# Editing a nanobody against a Bacillota transcription activator effector binding protein

The target, a transcription activator effector binding protein from Bacillota: MIESGKEFIMENVLSLRKKMTQKELDNQLEKIGEFLQNNGATQAGPIVTVTFGIETKEREPLLDMEILVPMDKELELSGDYVFKPLFRITNAVYARHKGNPADLQRTYNEMILFIQENNLQQITVGYNVLINEPMPGLTLDDMIIDVYIGINPNIL

The starting nanobody, numbered sequentially like the target: QVQLVESGGGSVQAGGSLRLSCAASGYTSKDNPMAWFRQAPGKGDERVAVIYPAIGITNYADSVKGRFTISQDNAKNTVYLQMNSLKPEDTALYYCASISWTYLGFIIINWGQGTQVTVSS

This is the structural model for those sequences.
Amino acid sequence: MIESGKEFIMENVLSLRKKMTQKELDNQLEKIGEFLQNNGATQAGPIVTVTFGIETKEREPLLDMEILVPMDKELELSGDYVFKPLFRITNAVYARHKGNPADLQRTYNEMILFIQENNLQQITVGYNVLINEPMPGLTLDDMIIDVYIGINPNIL
Amino acid sequence: QVQLVESGGGSVQAGGSLRLSCAASGYTSKDNPMAWFRQAPGKGDERVAVIYPAIGITNYADSVKGRFTISQDNAKNTVYLQMNSLKPEDTALYYCASISWTYLGFIIINWGQGTQVTVSS
């Protein structure tokens, strides 16, 4: 089911935005988890992942991506980590993807068609809200990812 | 893992035509979009055309609209770029790309090695 006019909000967010390879991404997720634990904080909700663009440097792919991790408290952050007291996606087209993330393009294709059919204007990339995360005993086929795409509001 | 192999490049005089092919092997999905890029001497990469095969959507760079056509043959796992009315400024290394997704919902881009197109005046 694809819905419009949806909103997603998180508070006390650790943001890491960086141009990374896949290998760097896996390392960064582990580091974020260790950082939270070492600072007495816990993840307070689903992680959000975003790809803003692709840079090729002589066809070496670097992805401009962001990881957003909601925390149960405010922390003083430094280095590559930026604190966002509020993260909000408003007036979005929404879809829930159930199943292997390798098939996520099918959900995005349905959303693209919905946007086209309703004459909407996409103004953001897709935001992937990882409702459940991979862990021992959970297969990729069991994953649930909520996708939000920001739409230009018709403000009068 | 997706592997992409381009073919069909070569030399042609201005006004001529060429048809590039991009054969995909390994894991592929009909849902995944495919694109053609080019890199001209001394210039950065330019996305030339994109096809979303599952939904029948195509997009083109302004520089090639009306002259280039992207298409797909799902039976052969092959994407084509028909290039008509070629100009010297179309001279570039042309390469294809496909998109897949990680388990974390990030995009992965798979690139081909490219095929050279040279357009002489």

All structures and binding outcomes here come from computed models, not measurements.

## Variant 1

True or false: I55S, G105S and I107Y together barely change binding. False: predicted binding deteriorates sharply, and the starting design remains the reference.

In the reference, I55 in CDR2 rests against the target's N109, I112 and L113. In CDR3, G105 makes a backbone hydrogen bond to target N128, and I107 touches target T51. Serine offers less nonpolar surface at 55, and the larger CDR3 residues may crowd the loop, but the variant has no reliable pose to confirm either idea.

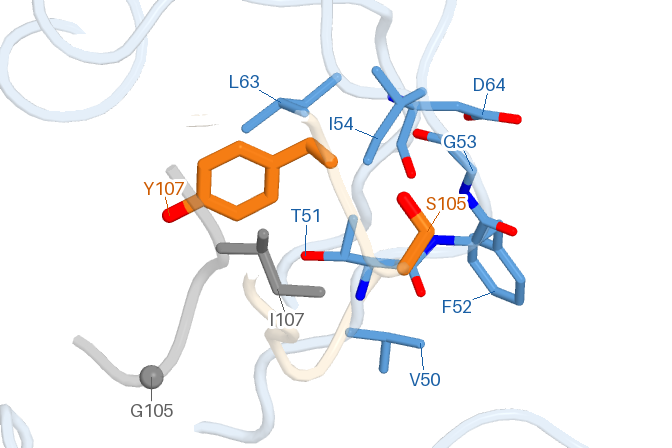
I107Y and G105S overlaid on the earlier pose, with old side chains gray, new ones orange and target residues, including T51, I54 and L63, blue. Dashes in these pictures mark polar contacts in a single prediction; some don't hold up in repeat predictions, and the text doesn't count them.

## Variant 2

Would you expect I55F, W101K and F106M to help the binder engage the target? No, they are predicted to hinder it badly.

The binder's W101 lies against the target's L104, Q105 and Y108 and hydrogen bonds to Q105. Its F106 fills a largely hydrophobic patch of target L25, T49, V50, M65 and I67. Trading both CDR3 rings for flexible chains, while enlarging residue 55, plausibly spoils the fit. No convincing complex emerges.

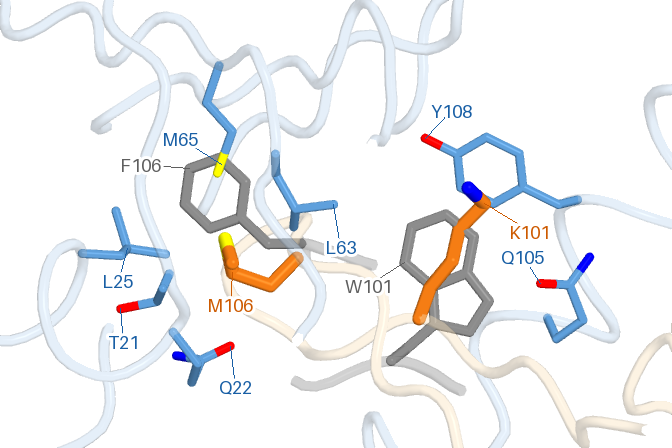
F106M and W101K with target L25, M65, Q105 and Y108.

## Variant 3

If the binder carried D31E, I55S and I99P, would binding get stronger? No, it is predicted to weaken greatly.

D31 in CDR1 meets the target's Q105 and R106, with a backbone hydrogen bond to N109, while I99 in CDR3 only grazes Q105. Glutamate lengthens the acid, proline constrains the backbone, and serine again strips hydrophobic surface from 55. With the placement uncertain, no single edit can be blamed.

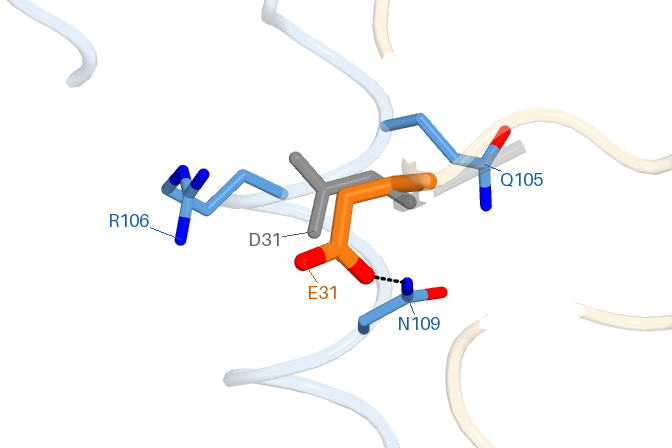
D31E with target Q105, R106 and N109.

## Variant 4

Do Y52S, W101I and Y103M make the binder less effective? Yes, far less, according to the prediction.

Three aromatic residues go at once: Y52, which leans on target I112; W101, beside target Q105; and Y103, which hydrogen bonds to target D26 and touches P134 and L140. The smaller replacements probably cover too little surface, though the model cannot place this variant with confidence.

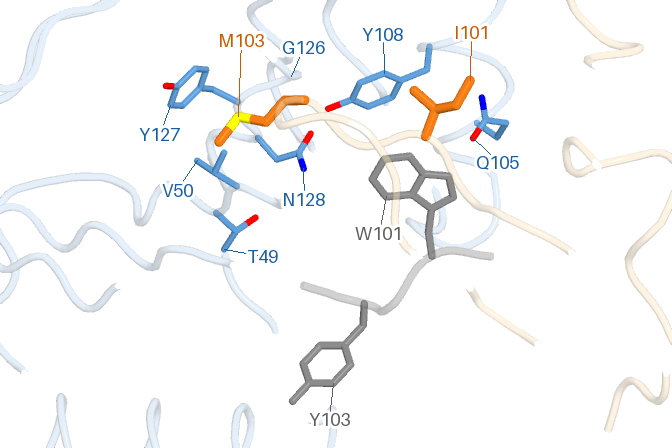
Y103M and W101I overlaid on the earlier pose, with target T49, Q105, Y108 and N128.

## Variant 5

True or false: Y103E, L104R and I107P leave binding much as it was. False: predicted binding improves, and this becomes the reference.

The binder's L104 touched target L25 and L29 and made a backbone hydrogen bond to T49. R104 instead forms a salt bridge with target D26, the former partner of Y103, while E103 keeps only the contact with L140. P107 still meets target T51 and adds L63 and a backbone hydrogen bond to Q22. Pairing opposite charges and stiffening CDR3 may both help, but their shares cannot be separated.

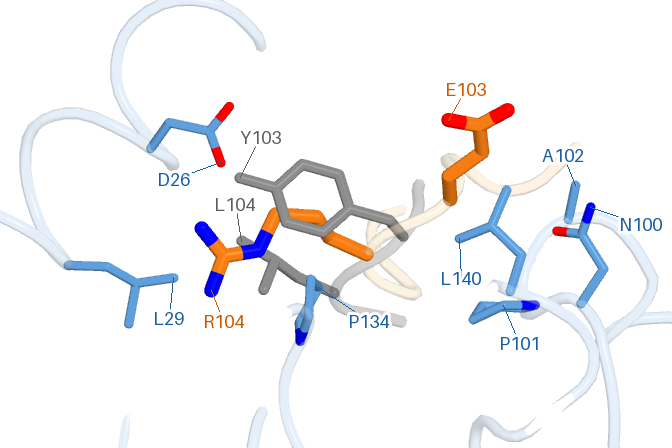
L104R and Y103E with target D26, L29, P134 and L140.

## Variant 6

Would you expect P33T, W101S and G105V to help? No, modelled engagement suffers severely.

The reference's P33 in CDR1 and W101 both press against target Q105, and W101 now also reaches target A102. Serine cannot replace that broad ring, and valine may not suit a backbone shaped around glycine. These remain guesses, since no dependable pose is found.

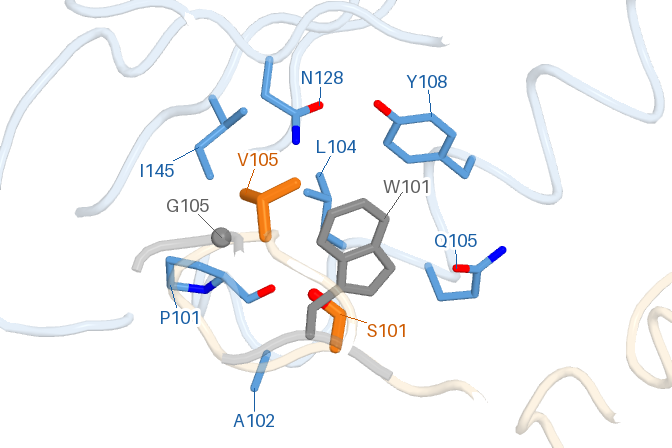
W101S and G105V overlaid on the earlier pose, with target A102, Q105, Y108 and N128.

## Variant 7

With N32D, would binding get stronger? Yes, it is predicted to, and the edit joins the reference.

This CDR1 residue only brushes target Q105, before and after, so the contacts do not explain the gain. An extra negative charge might suit the neighborhood of the target's positive R106.

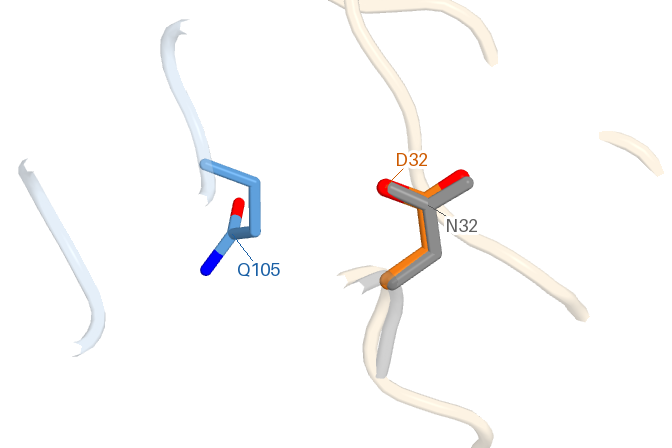
N32D beside target Q105.

## Variant 8

Does Y52I make the binder less effective? No, it is predicted to be about equally effective, and the reference keeps Y52.

The CDR2 tyrosine rests on target I112, whereas isoleucine just skims N109 and I112. Some framework hydrogen bonds to target T56 also disappear. Neither these nor the ring appears essential.

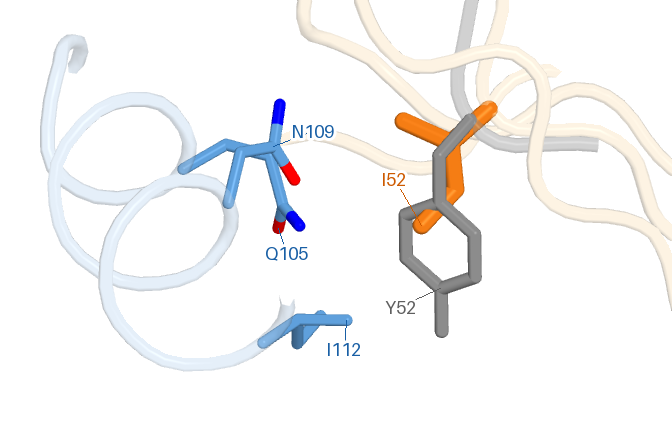
Y52I with target Q105, N109 and I112.

## Variant 9

True or false: D31V, R104F and F106L make little difference. False: computed binding falls steeply.

Both D31's salt bridge to target R106 and R104's to target D26 vanish. V31 finds no lasting partner, while F104 settles against target L29, L130 and P134. At 106, leucine keeps target L25 but exchanges L29 and L130 for T49 and M65. The new nonpolar contacts seem not to make up for what is lost.

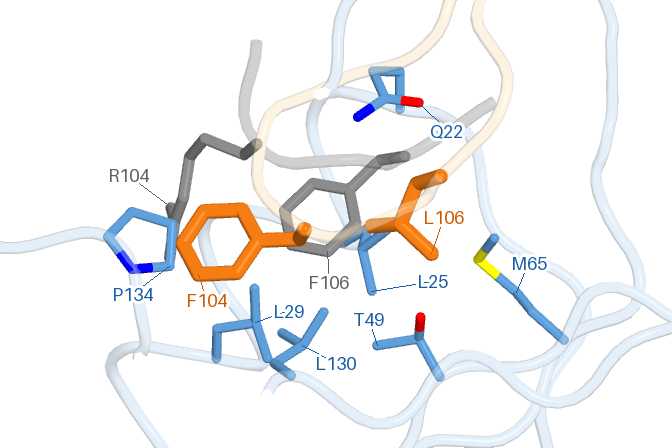
F106L and R104F with target L25, L29, M65, L130 and P134.

## Variant 10

Would you expect I55L, T102S and P107K to help? No, they should hinder engagement in the model.

L55 keeps isoleucine's partners. In CDR3, T102's backbone hydrogen bond to target A102 gives way to a faint contact between S102 and target P101. K107 leaves proline's hydrophobic neighbors, target L63 and M65, for T51 and I54, hydrogen bonding to T51 through the backbone. The whole binder shifts, suggesting that the old residues help seat the loop.

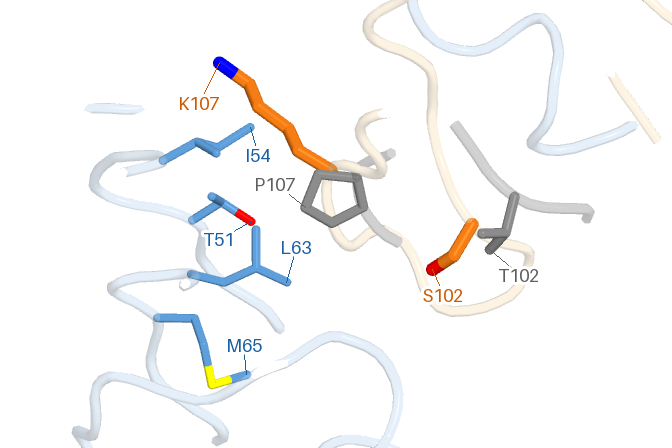
P107K and T102S with target T51, I54, L63 and M65.

## Variant 11

If the binder carried D31G, D32N and I108A, would binding strengthen? No, the prediction is much weaker binding.

G31 keeps the backbone hydrogen bond to target N109 but loses the salt bridge to R106. N32, which undoes an earlier gain, stays at the fringe, and CDR3 residue 108 has no consistent contact either way. The pose moves, and losing both CDR1 acids is a plausible cause.

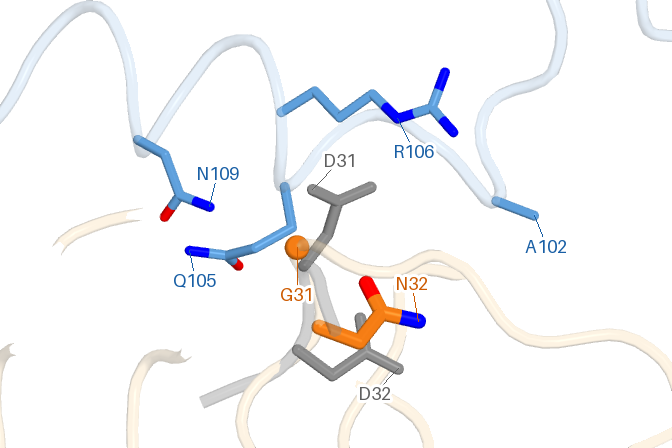
D31G and D32N with target A102, Q105, R106 and N109.

## Variant 12

Do P33L, W101R and R104E make the binder less effective? Yes, predicted binding is weaker.

L33 still touches target Q105, and R101 preserves tryptophan's contacts, hydrogen bond included, except with target L104. The clearest change is the binder's E104, which loses the salt bridge and is left grazing target Q22 and P101. A negative charge probably sits poorly near the target's D26.

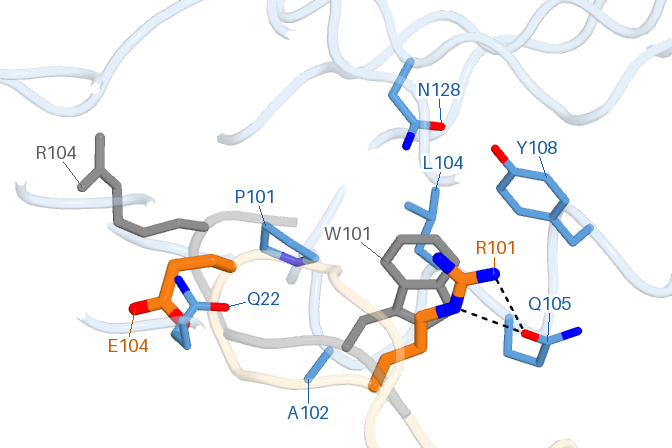
W101R and R104E with target Q22, P101, Q105 and Y108.

## Variant 13

True or false: A54V changes binding very little. False: modelled binding deteriorates.

This CDR2 alanine lightly touches target N109, while valine makes no stable contact. Its neighbors Y52 and I57 lose their hold on target I112 and L113, so the branched side chain may disturb the loop.

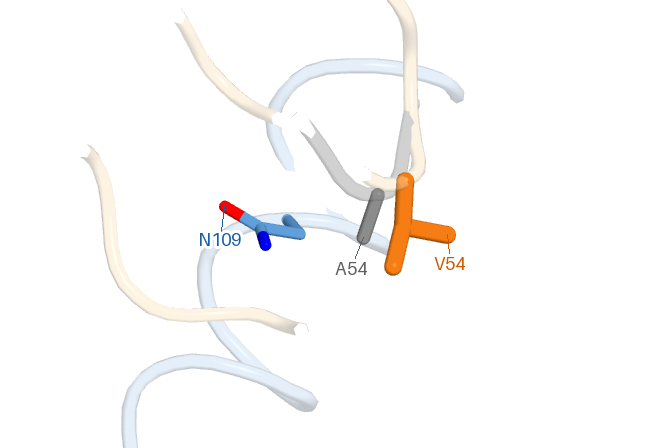
A54V near target N109.

## Variant 14

Would you expect P33N, W101L and F106M to help? No, they are predicted to do substantial harm.

In the reference, P33 and W101 meet target Q105, and F106 nestles among target L25, L29 and L130. Leucine and methionine remain hydrophobic, yet no trustworthy pose results, hinting that ring shape may matter too.

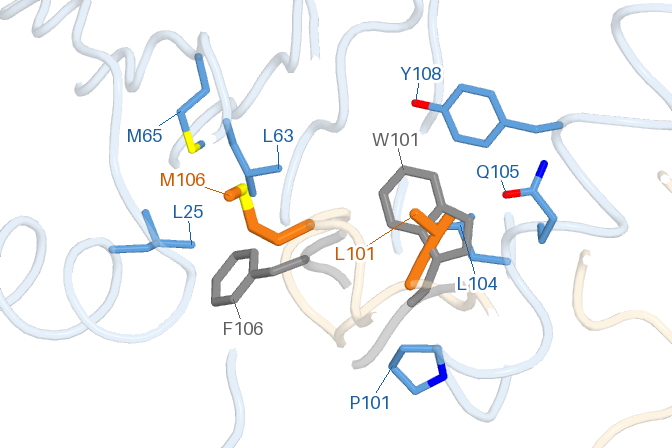
W101L and F106M with target L25, M65, Q105 and Y108.

## Variant 15

With S100G, I108K and I109V in CDR3, would binding get stronger? Yes, it is predicted to, and all three edits are kept.

Residue 100 has no regular target contact before or after, and K108 only just reaches target Q22. V109 retains isoleucine's contacts with target I54 and P61, and the binder's I99 now touches I54 too. These small changes do not clearly explain the gain, though the loop may settle more comfortably.

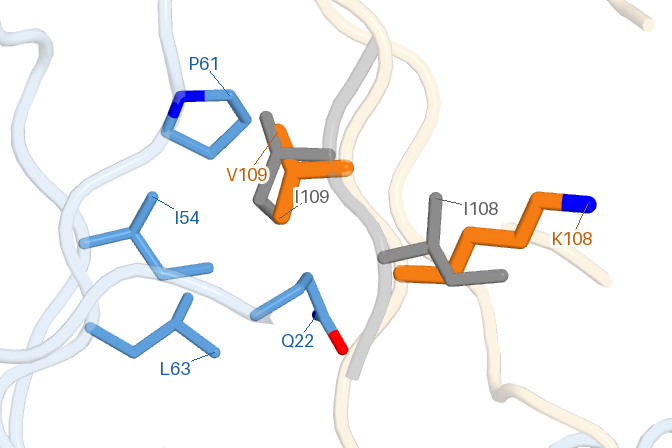
I109V and I108K with target Q22, I54, P61 and L63.

## What this target wants

Variant 15 is the best design, with a confidently modelled interface and far better predicted binding than the start. It carries N32D, S100G, Y103E, L104R, I107P, I108K and I109V.

Final sequence: QVQLVESGGGSVQAGGSLRLSCAASGYTSKDDPMAWFRQAPGKGDERVAVIYPAIGITNYADSVKGRFTISQDNAKNTVYLQMNSLKPEDTALYYCASIGWTERGFPKVNWGQGTQVTVSS

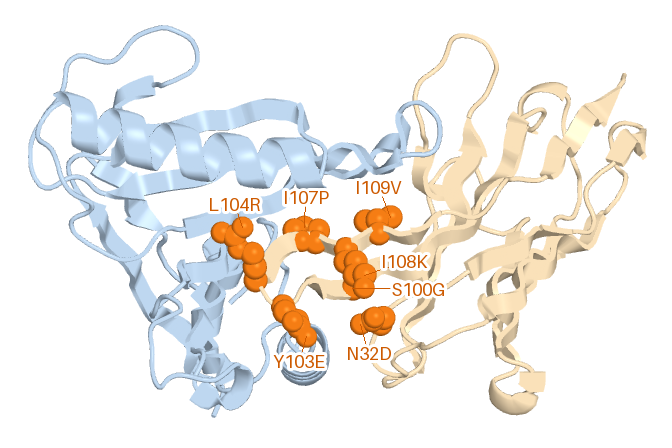
The final complex, target pale blue and binder pale orange, with side chains that differ from the start as orange spheres.

The predictions favor aromatic rings at binder positions 101, against target Q105 and Y108, and 106, among target L25, L29 and L130. Compact nonpolar residues complete the fit: I55 on target I112 and L113, P107 on L63 and M65, and V109 on I54 and P61. They also favor complementary charges, with R104 facing target D26 and D31 facing R106, plus an aspartate at 32.

Position 52 tolerates isoleucine, but valine at 54 is best avoided. Replacing W101, F106, I55, D31, P33 or G105, or removing R104, always accompanied weaker predicted binding. Those edits came in groups, so the case against any one of them is only suggestive.